# Nanobody substitutions against an actinomycete TfoX/Sxy family protein

Target, a TfoX/Sxy family protein: MAYDEDVADRIREALSGEVVREQRMFGGLSFMVHEKMVAALNGDRVLLRCAAERAEELIEDEGADPAMMRGKEMAKGWIEVDLSRFGSAEDTGFWITAALDHNRAVTGN

Starting nanobody: DVQLVESGGGLVQPGGSLRLSCAASESISSSDVMAWYRQGPGEQRELVAVITSGGAANYADSVKGRFTISRDNAKNMVYLLMSNLRPEDTAVYYCNRLDEGPWGQGTQVTVSS

The two are predicted to dock like this:
Amino acid sequence: MAYDEDVADRIREALSGEVVREQRMFGGLSFMVHEKMVAALNGDRVLLRCAAERAEELIEDEGADPAMMRGKEMAKGWIEVDLSRFGSAEDTGFWITAALDHNRAVTGN
Amino acid sequence: DVQLVESGGGLVQPGGSLRLSCAASESISSSDVMAWYRQGPGEQRELVAVITSGGAANYADSVKGRFTISRDNAKNMVYLLMSNLRPEDTAVYYCNRLDEGPWGQGTQVTVSS
Repeated sequence: MAYDEDVADRIREALSGEVVREQRMFGGLSFMVHEKMVAALNGDRVLLRCAAERAEELIEDEGADPAMMRGKEMAKGWIEVDLSRFGSAEDTGFWITAALDHNRAVTGN
Repeated sequence: DVQLVESGGGLVQPGGSLRLSCAASESISSSDVMAWYRQGPGEQRELVAVITSGGAANYADSVKGRFTISRDNAKNMVYLLMSNLRPEDTAVYYCNRLDEGPWGQGTQVTVSS
């Protein structure tokens, strides 16, 4: 499965201050920061891991959805966001910052 | 924090099979996306397979069709069944949460004739 290269570049730029490994998985491109998944770009959706309370706010107020795998919800804190929400550096930064806040808290970085 | 202990590694010939086990010190059934990772000699640790609490799984392209991740929530166990092993599967294998958590010691898998 292909992934949108422009969105991938914006995600890379939003992560430019971090130690990042990219890995093909989920039929797309996954971004690992400090060996833990922060985001995955797959088709027209972006998977993100945020703190559970933050994820609830993003679902309620910002148009994110609970993340799904094979039609079933993933654990709290996992959200999916439509690719169209990654159209600018500012919008991409908003979403990636939410995921990085969780990553930094749980990896001690 | 949950402690995770990996086991079941060993030396096998190419084409062989192994089943890795991961024992968790606390319940993993309610919230965790669990994963197996591996780290080959001189390489960075890479993701191999993931499984949700509900049993939905996904795999890295390099192992798809050969490896099967499963979990037993009642026993707080995660498993990795590895089949048709190749020398490039040689690595230390780690169990962890996909998004957080400290690393255990791992279990060594060596595929060599």

The target site combines nonpolar side chains (M25, F26, M37, M69, W78) with charged ones (E35, K36, R49). The nanobody's CDR3 lies against target residues 35–37, R49 and W78, while CDR2 covers M25, F26, M69 and R70. CDR1 and the framework also contribute.

Numbering is sequential along each chain, not by antibody convention. All structures and outcomes are computed, and none is experimentally confirmed.

## G101S

Binder G101, in CDR3, hydrogen-bonds through its backbone to target K36. Serine is predicted to be tolerated, without benefit. It holds no steady contact, suggesting that this bond is dispensable.

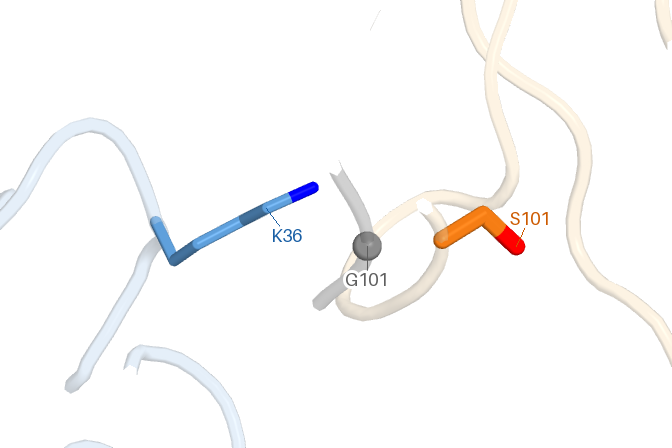
G101S near target K36, with the old residue gray, the new orange and the target blue. Only one of the repeated predictions is pictured each time, with dashes for its possible hydrogen bonds; the text follows the consensus of the predictions, so the two can differ.

## N58M

In CDR2, N58 rests against target F26 and hydrogen-bonds to its backbone. The predicted effect of methionine is neutral. It contacts target F26 and M69, perhaps offsetting the lost bond with nonpolar packing.

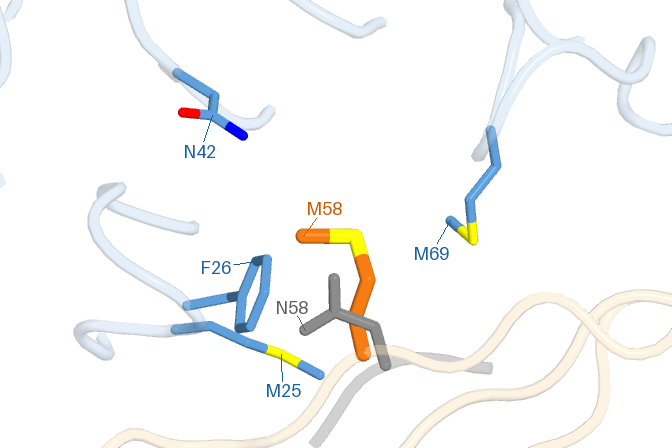
N58M with target M25, F26, N42 and M69.

## V33I/T52V/D99L

Binder V33 and D99 touch target W78, T52 touches M69, and D99 forms a salt bridge with R49. The modelled interface deteriorates. No reliable pose emerges; losing the salt bridge is a plausible cause, though not isolated here.

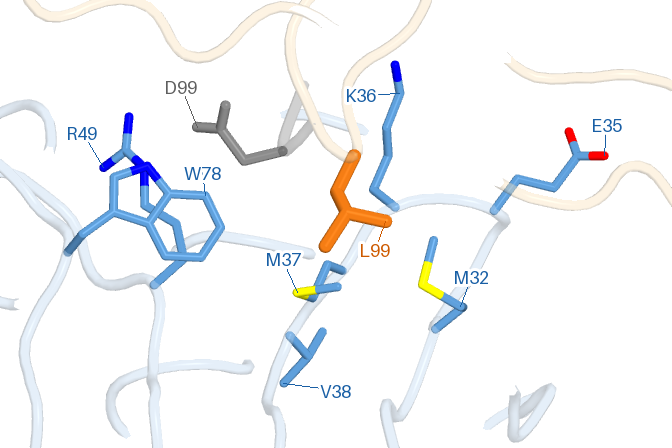
D99L overlaid on the earlier pose, near target K36, M37, R49 and W78.

## S31I

S31, in CDR1, only grazes target A75. Isoleucine is disfavored by the calculation. It finds no lasting partner, and the contacts do not explain the loss.

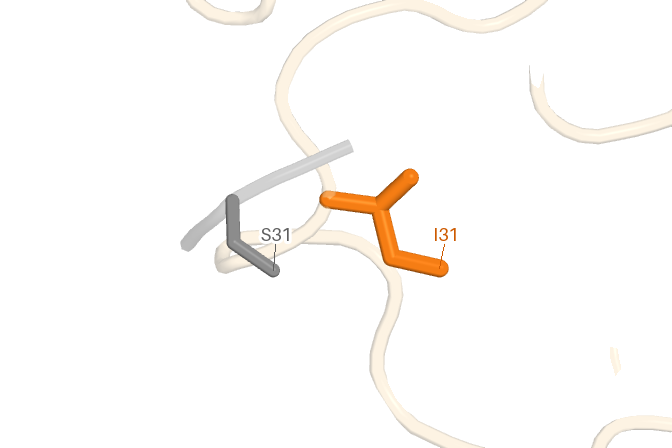
S31I, with no target residue close enough to draw.

## S31M

Methionine replaces the same peripheral serine and is predicted to be tolerated. It too lacks steady contact, so isoleucine's penalty may reflect its β-branched shape more than its hydrophobicity.

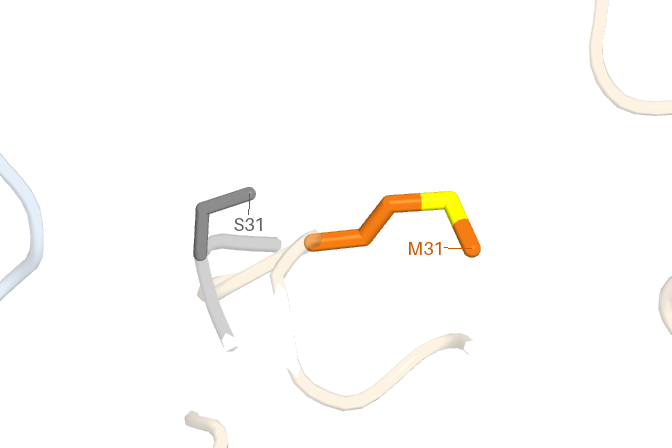
S31M, with no target residue within drawing range.

## E100G

Binder E100 lies against target V106 and makes a backbone hydrogen bond to K36. With glycine the modelled interface improves, and this mutant replaces the starting design as the current lead.

The backbone bond survives as the pose shifts. Binder V33, L47 and V50 gain target M74, F26 and M69 respectively, while binder R45 loses its salt bridge to E35 and binder L47 its bond to Q23. Removing the side chain may let CDR3 settle differently, bringing the nonpolar surfaces together.

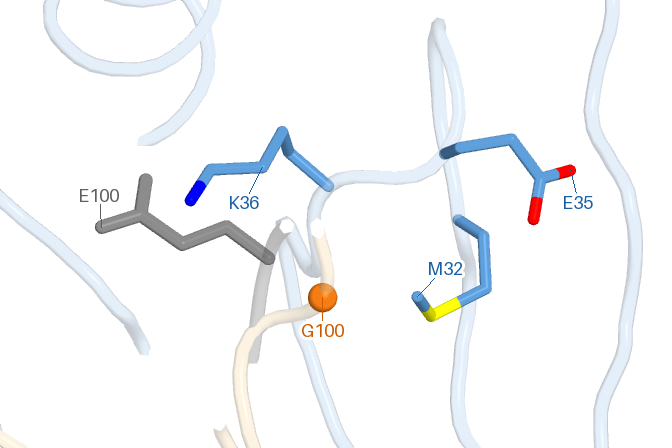
E100G with target M32, E35 and K36.

## S30D

Binder S30 has no regular target partner. Aspartate leaves the prediction essentially unchanged. It makes no steady contact either, which probably explains the indifference.

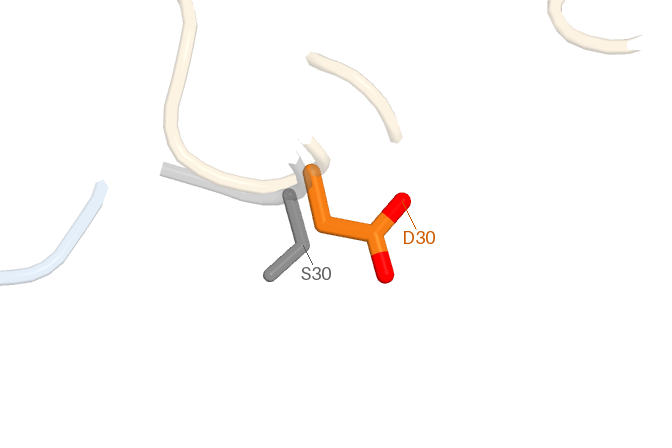
S30D, with no target residue near enough to show.

## S31Y/D99K/G100R

In the current lead, D99 forms salt bridges with target K36 and R49, pairs backbones with M37 and touches W78. Binder G100 bonds to K36, and S31 brushes A75. The predicted loss is large, and the mutant cannot be placed reliably. Positive side chains facing target K36 and R49 would plausibly turn attraction into repulsion.

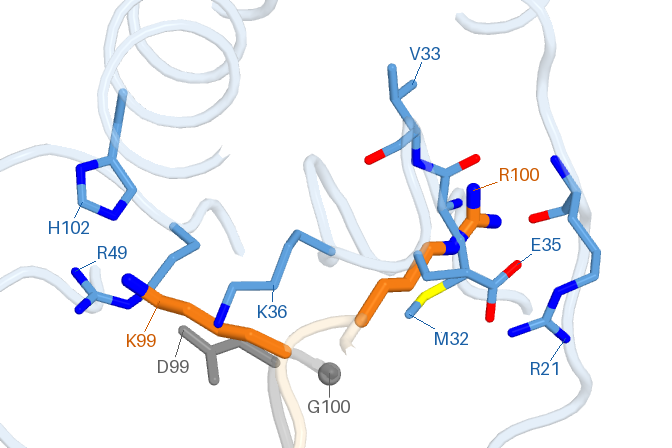
D99K/G100R overlaid on the earlier pose, near target R21, E35, K36 and R49.

## S31Y/A57L/G100R

Binder S31 skims target A75, A57 skims M69 and R70, and G100 bonds to K36. This combination is predicted to be severely damaging. The nanobody docks differently, with L57 on target M25 and R100 paired with E35 but close to the like-charged R21. The previous pose may not accommodate arginine, although the other substitutions could contribute.

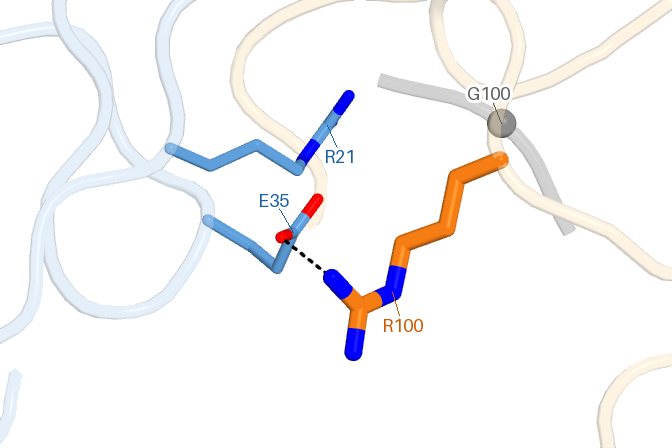
G100R with target R21 and E35.

## A56L

A56, in CDR2, makes marginal contact with target M69. The predicted effect of leucine is negative. It packs against M69, but the pose shifts: binder V50 loses M69, and binder L47 and A60 lose F26. Framework bonds gained with target R21, Q23 and E35 apparently fail to compensate.

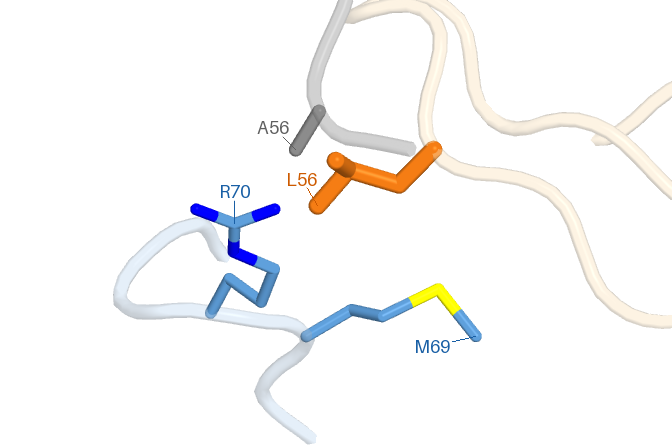
A56L with target M69 and R70.

## T52K/N58L/D99S

Binder T52 lightly touches target M69 and M74, N58 rests on M69, and D99 bridges K36 and R49. The modelled interface deteriorates sharply, leaving no trustworthy pose. The missing carboxylate is again a suspect, as is lysine beside the target methionines.

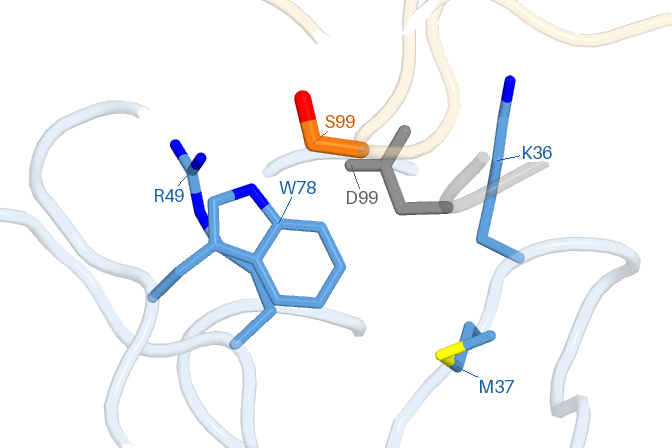
D99S with target K36, M37, R49 and W78.

## A57M/N58E/G101N

Binder A57 grazes target M69 and R70, N58 contacts M69, and G101 pairs backbones with E35. The calculation disfavors this mutant. Yet N101 keeps the backbone bond, M57 gains one to target R70, and E58 forms a salt bridge with R70 while touching F26 and M69. These contacts leave the loss unexplained.

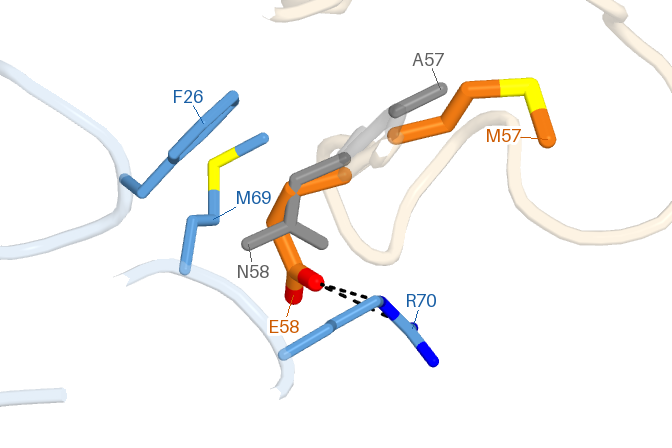
A57M/N58E with target F26, M69 and R70.

## S31D/N58R/G101S

Binder S31 sits near target A75, N58 against M69, and G101 bonded to E35. Together the substitutions bring neither predicted gain nor loss. D31 meets target A75, R58 lies on F26, and binder Y37 hydrogen-bonds to Q23, possibly balancing the backbone bond that S101 gives up.

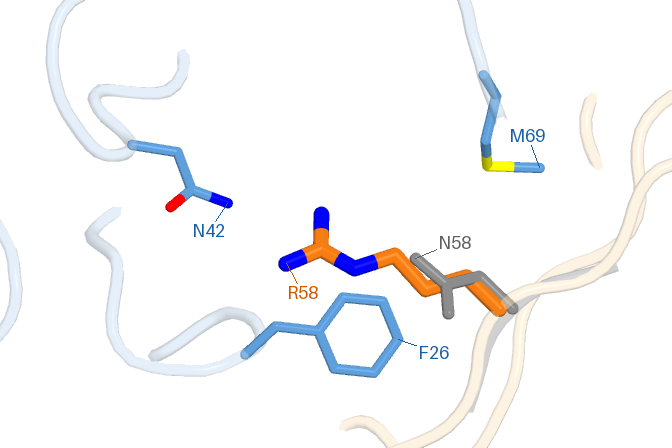
N58R with target F26, N42 and M69.

## S31R/T52S/L98V

L98, in CDR3, nestles against target M37 and W78; binder S31 brushes A75, and T52 brushes M69 and M74. The predicted effect is strongly negative. R31 and S52 stay marginal, V98 keeps only W78, and the shifted pose sheds contacts with target F26 and M74. Shorter side chains may underfill the interface, but no single substitution can be blamed.

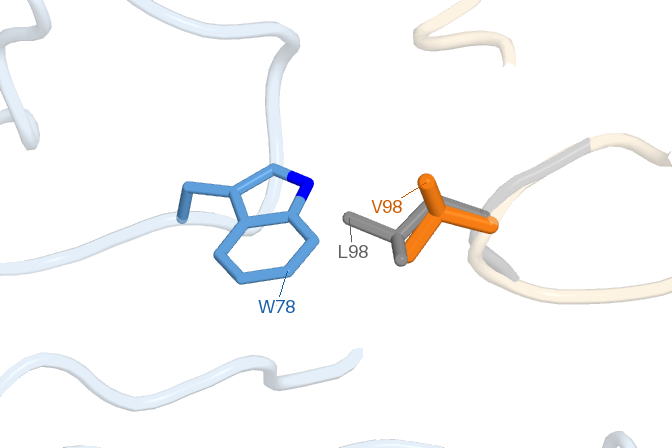
L98V with target W78.

## A56S/A57E/L98Q

Binder A56 and A57 skim target M69, A57 also skims R70, and L98 contacts M37 and W78. The mutant is predicted to be tolerated, and the lead stands. In a shifted pose, S56 hydrogen-bonds to the target M69 backbone, E57 stays marginal and Q98 retains only W78. Losing M37 packing thus seems survivable, perhaps helped by the new bond.

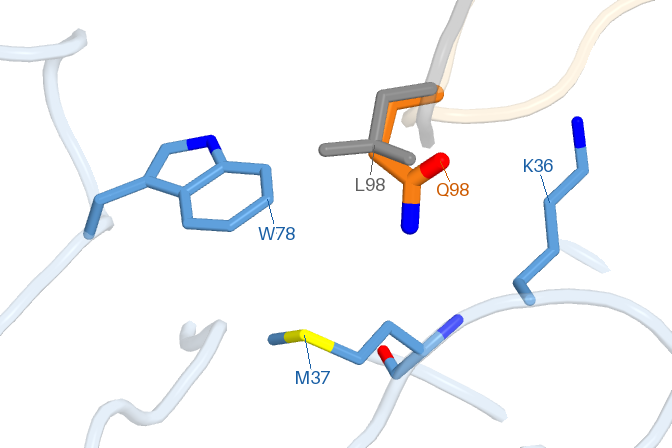
L98Q with target K36, M37 and W78.

## D99P

Here only binder D99 changes, the partner of target K36, M37, R49 and W78. The calculation strongly disfavors proline and finds no dependable pose. Proline removes both the charge and the backbone NH while constraining the loop, and any of these could matter.

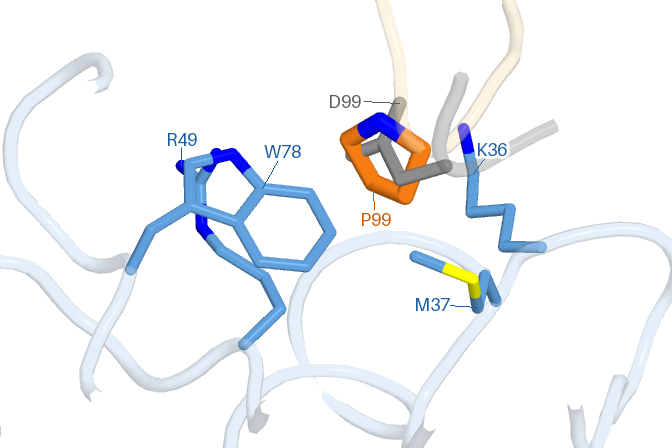
D99P with target K36, M37, R49 and W78.

## T52I/G54S/L98F

Binder T52 grazes target M69 and M74, G54 has no steady partner, and L98 rests on M37 and W78. The combination is predicted to be advantageous and becomes the current lead.

F98 reaches target M25, M37, L47, M74 and W78. Binder I52 packs against target M69, K72 and M74; A56 also gains K72, which S54 only brushes. The aromatic ring and isoleucine probably fill this methionine-rich surface more completely, though their contributions cannot be separated.

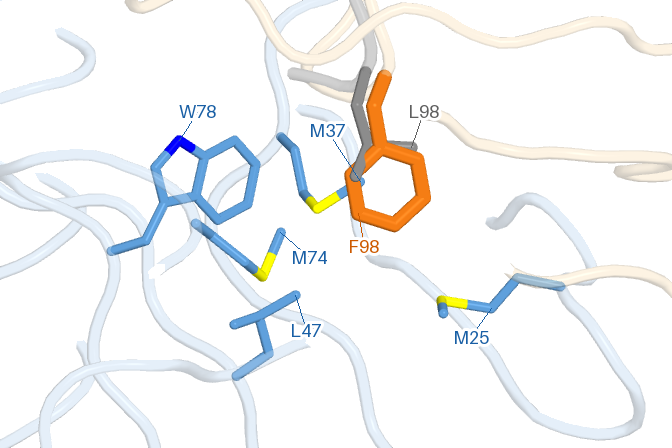
L98F with target M25, M37, L47, M74 and W78.

## T52I/G54S/L98F/E100G

The best design overall carries these four substitutions: DVQLVESGGGLVQPGGSLRLSCAASESISSSDVMAWYRQGPGEQRELVAVIISSGAANYADSVKGRFTISRDNAKNMVYLLMSNLRPEDTAVYYCNRFDGGPWGQGTQVTVSS

Its predicted gain over the start is large, and its interface is modelled with moderate confidence.

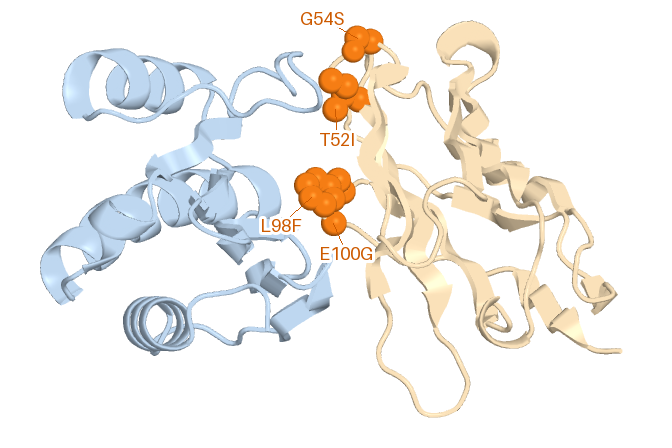
The final complex, with the target pale blue, the binder pale orange and substituted side chains as orange spheres.

## What the predictions favor

In CDR3, the predictions favor aspartate at binder position 99, pairing with target K36 and R49. Every mutant replacing it loses a reliable pose. Beside it they favor glycine at 100, the only substitution with a predicted gain on its own; the backbone of binder residues 99–101 bonds to target residues 35–37.

Nonpolar packing appears to supply much of the rest. The best combination has an aromatic residue at binder 98, among the target's methionines and W78, and isoleucine at 52, against target M69 and M74. Binder V33, L47, V50 and A60 extend that coverage, notably over target F26 and M69. Binder positions 30, 58 and 101 accept some variation without predicted benefit.

The calculations argue against isoleucine at binder 31 and leucine at 56 and, from combined substitutions only, against arginine at 100 and valine at 98. A new local contact seems a poor trade when it pulls the nanobody off the target's wider nonpolar surface.